Biochemist: The site on our target, a DUF2188 domain-containing protein, mixes hydrophobic strand residues with histidines and charged side chains. How does a binder cover the greasy parts while satisfying the polar ones?

The target sequence is: MGKNQHVVPDKNGGWNVKGAGNSKATKHFDTKQPATDYARKISQNQGSELIIHNKDGRIAQKDSHGKDPHPPKG

The starting minibinder, 82 residues long, is: SELEAIIDLPIALYEAFKAVKNSPTAIRKFTEILLEAIRKSPRIGRIILDTLSSDAIYSEIKKKPSLRKMYKEIKAEVKKLQ

A model of the two together, with the target as the first chain:
Amino acid sequence: MGKNQHVVPDKNGGWNVKGAGNSKATKHFDTKQPATDYARKISQNQGSELIIHNKDGRIAQKDSHGKDPHPPKG
Amino acid sequence: SELEAIIDLPIALYEAFKAVKNSPTAIRKFTEILLEAIRKSPRIGRIILDTLSSDAIYSEIKKKPSLRKMYKEIKAEVKKLQ
Repeated sequence: MGKNQHVVPDKNGGWNVKGAGNSKATKHFDTKQPATDYARKISQNQGSELIIHNKDGRIAQKDSHGKDPHPPKG
Repeated sequence: SELEAIIDLPIALYEAFKAVKNSPTAIRKFTEILLEAIRKSPRIGRIILDTLSSDAIYSEIKKKPSLRKMYKEIKAEVKKLQ
């Protein structure tokens, strides 16, 4: 099981995808939806959790992926 | 920066919670660490309580007595500092 993926606000605007335990963002996006989509693909591929934060940093929701090895796309 | 700490702390709390939630001994040690942090900073205490109160975490907390005890202690300590 791979690292959980966090979608978090960037201090300078936009959104980052960060793997758990990583000090650096994996990838930066201008808006939340593309960041979420990118992080979801990683969490689904690795069987890890996707944790989405609000703009104020608080945890908003969790999406657990990894129990369905071949989920439908879309 | 202050904004980076606000973002990074909930990440660390979530991951620590997932690591300890199935061991009463680990839950106890985690609780003591959180209580120490709360006593040092009311602002950190609010972030801790807000994170543990999220649906993502509290849905698991309410299922286990040891986690409910942890949450009750954390909430009480944050309340003392208001």

Structural biologist: All structures and binding effects here come from computational prediction, not laboratory measurement. The binder's first helix lies across the site, from target K11 to E49 and K62, with further contacts from a loop and helix 4.

Biochemist: What happens with Y to F at position 14 of the binder?

Structural biologist: That mutant ranks worse than the start. Y14, in helix 1, rests against target H6, I51, I59 and K62 and hydrogen-bonds to E49. Phenylalanine lacks the hydroxyl and yields no reliable pose, suggesting that bond matters.

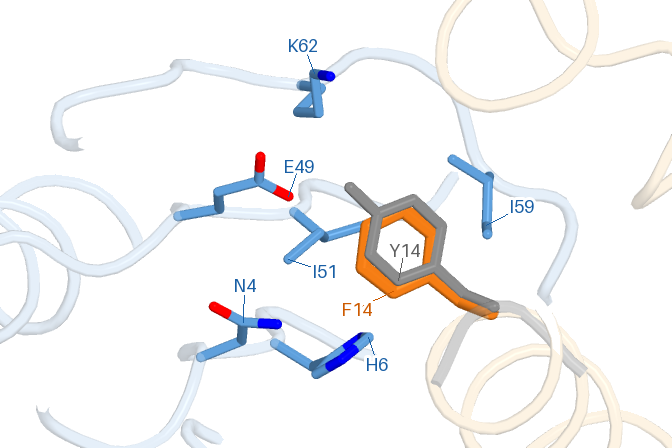
Y to F at position 14, with the old side chain gray, the new one orange, and target residues including H6, E49 and I51 blue. Each close-up shows one of several predicted models, with close polar atoms joined by dashes; the description keeps to bonds found in a majority of the models.

Biochemist: And E to D at position 15?

Structural biologist: This swap is expected to reduce affinity. Binder E15 hydrogen-bonds to target N4 and H6 and touches A20. Aspartate keeps the charge but may be too short to fit as well, although its placement is uncertain.

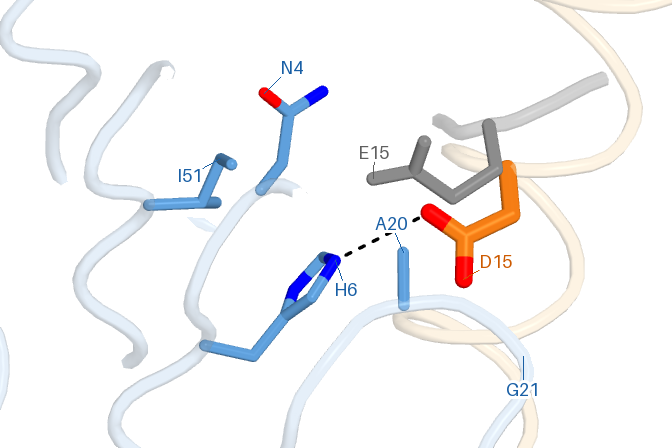
E to D at position 15, beside target N4, H6 and A20.

Biochemist: What about I to F at position 7, I to L at position 11 and Y to H at position 14 together?

Structural biologist: They are predicted to be very damaging. Binder I7 covers target V8 and P9, and I11 covers H6 and V8. Reshaping both along with Y14 leaves no dependable complex, and I can't single out a culprit.

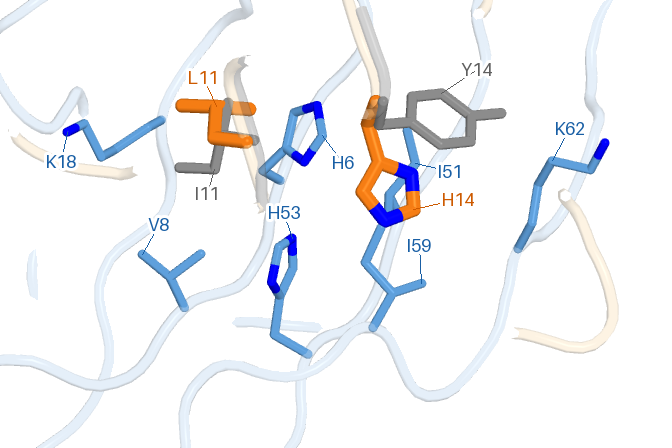
Y to H at position 14 and I to L at position 11, overlaid on the earlier pose near target H6, V8 and I51.

Biochemist: How does Y to W at position 14 fare?

Structural biologist: It ranks far worse, with no convincing binding arrangement. The larger indole may not fit between target H6, I51 and I59, and it has no hydroxyl for E49.

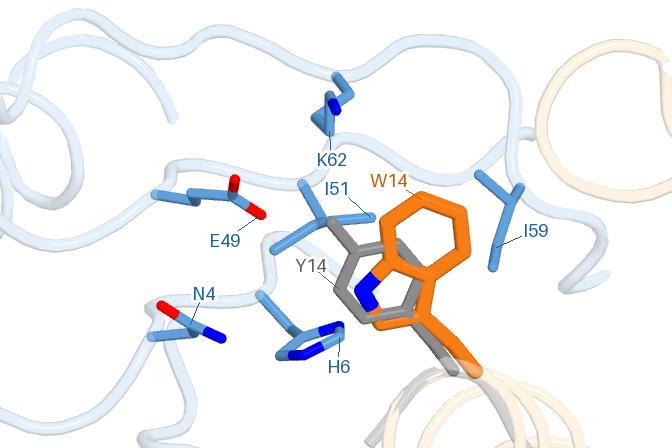
Y to W at position 14, among target H6, E49, I51 and I59.

Biochemist: Take I to R at position 7.

Structural biologist: Affinity is expected to fall. The mutant has no clear pose, but a charged side chain probably suits the nonpolar surface of target V8 and P9 less well than isoleucine.

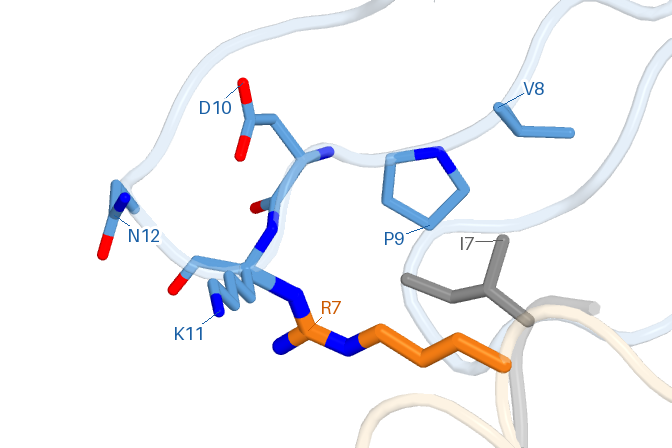
I to R at position 7, near target V8, P9 and K11.

Biochemist: Suppose we combine S to V at position 1, I to V at position 6 and E to Y at position 15.

Structural biologist: That ranks far worse and can't be placed reliably. Binder S1 and I6 only graze target K11 and D56, respectively, so losing E15's hydrogen bonds is a plausible cause, though it isn't isolated.

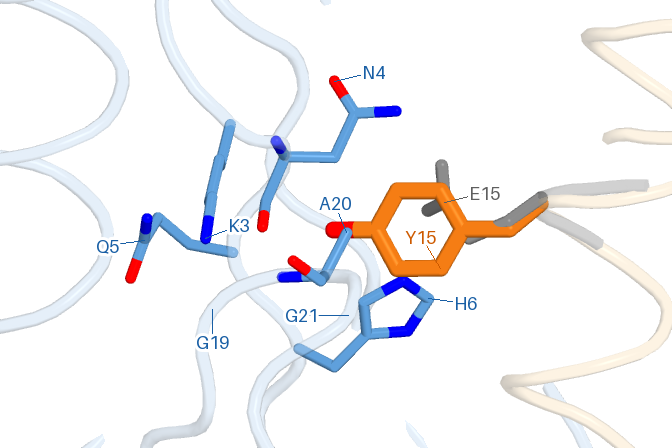
E to Y at position 15, overlaid on the earlier pose near target N4, H6 and A20.

Biochemist: And L to Q at position 3, Y to R at position 14 and K to I at position 18?

Structural biologist: The prediction is severe damage. These swaps remove the leucine lying against target K11, the tyrosine ring and the lysine salt-bridging to target E49. Without a trustworthy pose, their shares are unclear. The start remains the working design.

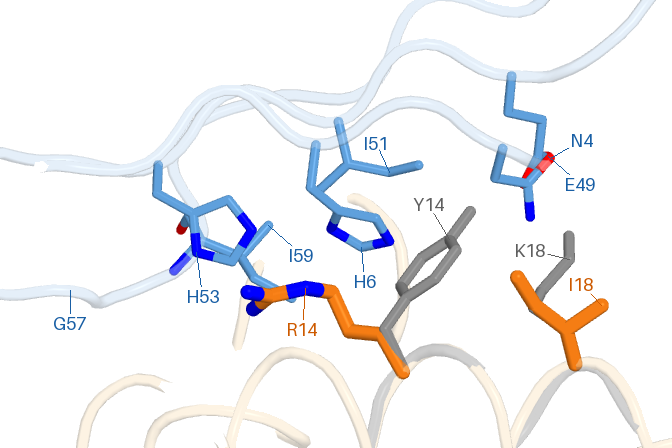
Y to R at position 14 and K to I at position 18, overlaid on the earlier pose near target H6, E49 and I51.

Biochemist: What does P to R at position 10 do?

Structural biologist: It is expected to enhance affinity greatly, and this becomes the working design. Proline only skims target H53, G57 and I59, whereas arginine lies against R58. Despite their like charges, arginines can associate through their flat ends and long stems, and removing proline may also steady helix 1. Binder I7 gains target G57 and the backbone of binder A56 hydrogen-bonds to target K62, while binder I11 loses target V8.

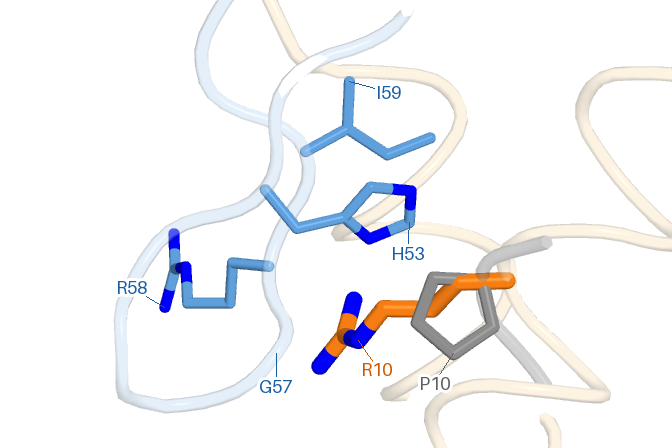
P to R at position 10, beside target H53, G57, R58 and I59.

Biochemist: From there, what about L to V at position 3, R to D at position 10 and E to T at position 60?

Structural biologist: This mutant ranks far worse. Position 3 loses its packing against target K11, position 10 trades target R58 for I59, and position 60, in helix 4, loses its salt bridge to target K62. New contacts from binder I6 and A56 apparently don't compensate.

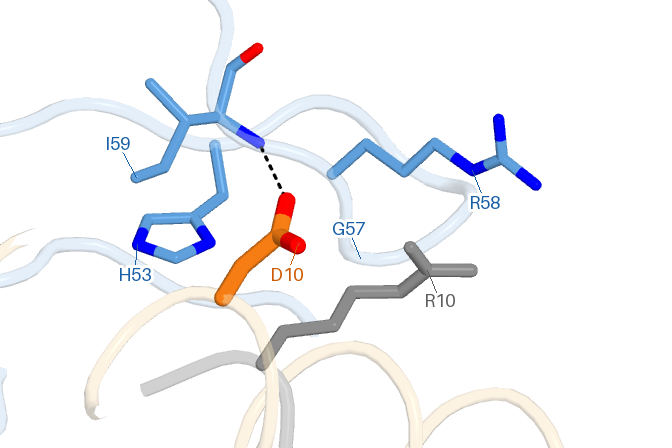
R to D at position 10, near target R58 and I59.

Biochemist: And E to D at position 60 alone?

Structural biologist: It is predicted to be tolerated, ranking about level, so the working design stays. Either acid reaches target K62, which suggests length matters little here.

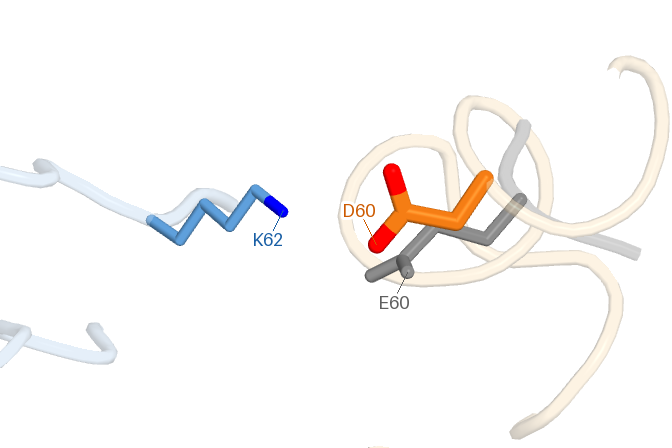
E to D at position 60, with target K62.

Biochemist: What if that swap accompanies E to D at position 15 and T to E at position 25?

Structural biologist: Together they rank worse. Position 25, in helix 2, has no lasting target contact either way, and binder D60 keeps the salt bridge. Binder D15 still hydrogen-bonds to target N4 and H6 but stops packing against N4. Given its earlier result alone, it is the likeliest cause.

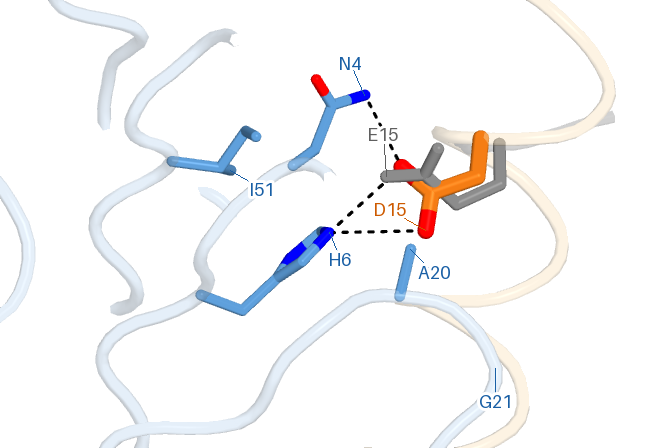
E to D at position 15, facing target N4, H6 and A20.

Biochemist: Consider K to D at position 18, S to R at position 54 and E to D at position 60.

Structural biologist: The combination is predicted to be advantageous and becomes the working design. In the binder's loop, S54 merely brushes target I59, while R54 hydrogen-bonds to its backbone and lies against target R58. Position 18 trades a salt bridge with target E49 for a hydrogen bond to N4, leaving like charges close. Binder D60 still pairs with target K62, and binder A56 gains target Q61. This mutant alone can't apportion the credit.

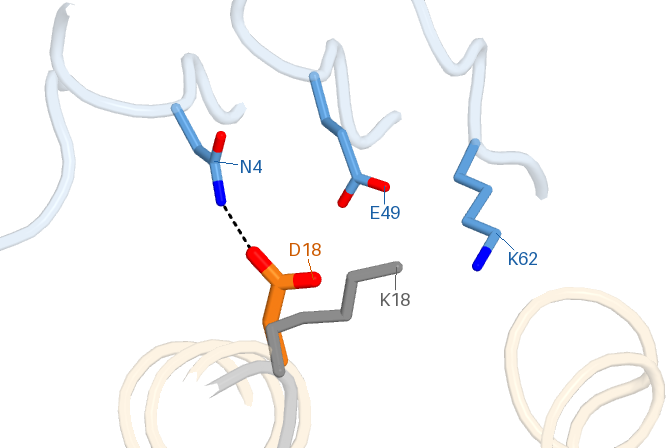
K to D at position 18, near target N4, E49 and K62.

Biochemist: How about R to P at position 10, K to N at position 21 and R to A at position 54?

Structural biologist: Expected affinity drops sharply. Both arginines' contacts with target R58 vanish, as does the bond to the I59 backbone. That probably outweighs new packing by binder I11 and I57, and any relief from removing binder K21's charge near target K62.

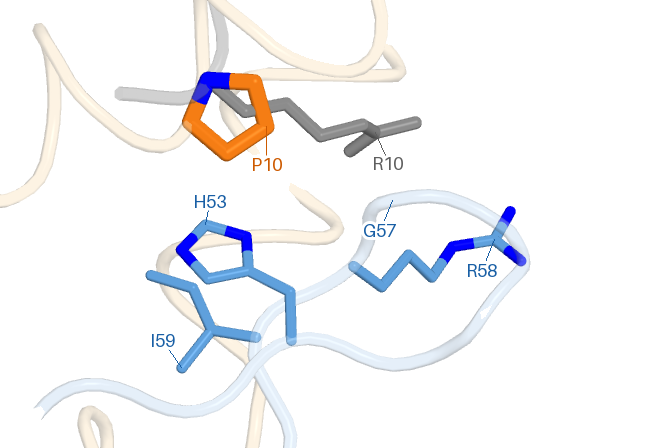
R to P at position 10, with target H53, G57, R58 and I59.

Biochemist: And R to M at position 54 by itself?

Structural biologist: It ranks far worse. Methionine packs against target R58 and I59 but cannot donate the hydrogen bond to the backbone, so packing alone seems insufficient.

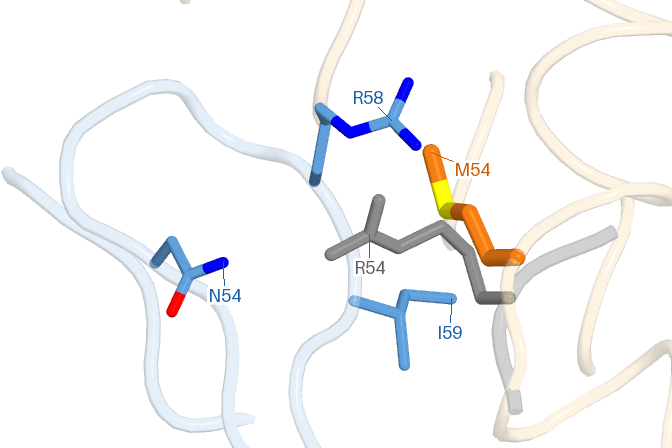
R to M at position 54, beside target N54, R58 and I59.

Biochemist: What comes of I to K at position 7?

Structural biologist: This swap is predicted to be highly damaging, leaving the pose unresolved. Binder I7 now covers target V8, P9 and G57. As with arginine, a positive charge appears ill-suited to that patch.

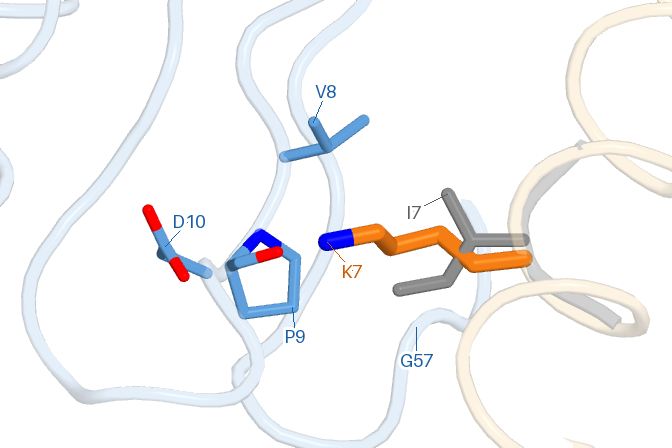
I to K at position 7, overlaid on the earlier pose near target V8, P9 and G57.

Biochemist: And D to K at position 18?

Structural biologist: It ranks about the same, so the working design keeps D18. Lysine replaces the hydrogen bond to target N4 with salt bridges to E49 and D68, but sits near target K62, which loses contact with binder Y14. With the swaps at 18 and 60 each looking neutral, R54 probably explains their joint gain.

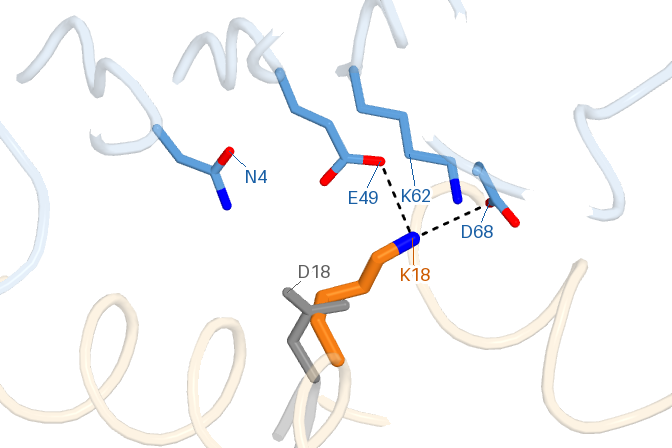
D to K at position 18, among target N4, E49, K62 and D68.

Biochemist: Which design ranks best overall?

Structural biologist: The one carrying R10, D18, R54 and D60, which ranks far better than the start and has a confidently predicted interface.

Its sequence is: SELEAIIDLRIALYEAFDAVKNSPTAIRKFTEILLEAIRKSPRIGRIILDTLSRDAIYSDIKKKPSLRKMYKEIKAEVKKLQ

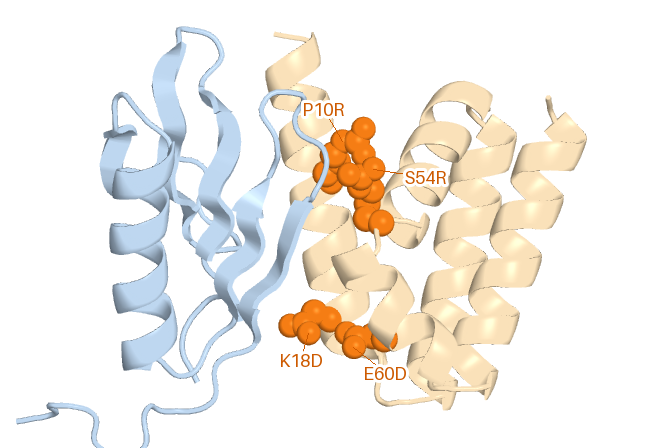
The final complex, with the target pale blue, the binder pale orange and side chains that differ from the start as orange spheres.

Biochemist: So what does this target want from a binder?

Structural biologist: The predictions favor a helix offering isoleucine at 7 to target V8 and P9, tyrosine at 14 to the surface around target I51 and E49, and glutamate at 15 to target N4 and H6. They favor arginines at 10 and 54 against target R58, with the latter also bonding to the target's I59 backbone. Either acid at 60 serves target K62, and position 18 accepts lysine or aspartate. They argue against a positive charge at 7, proline at 10, phenylalanine or tryptophan at 14, a shorter acid at 15, and methionine at 54, which packs without the hydrogen bond.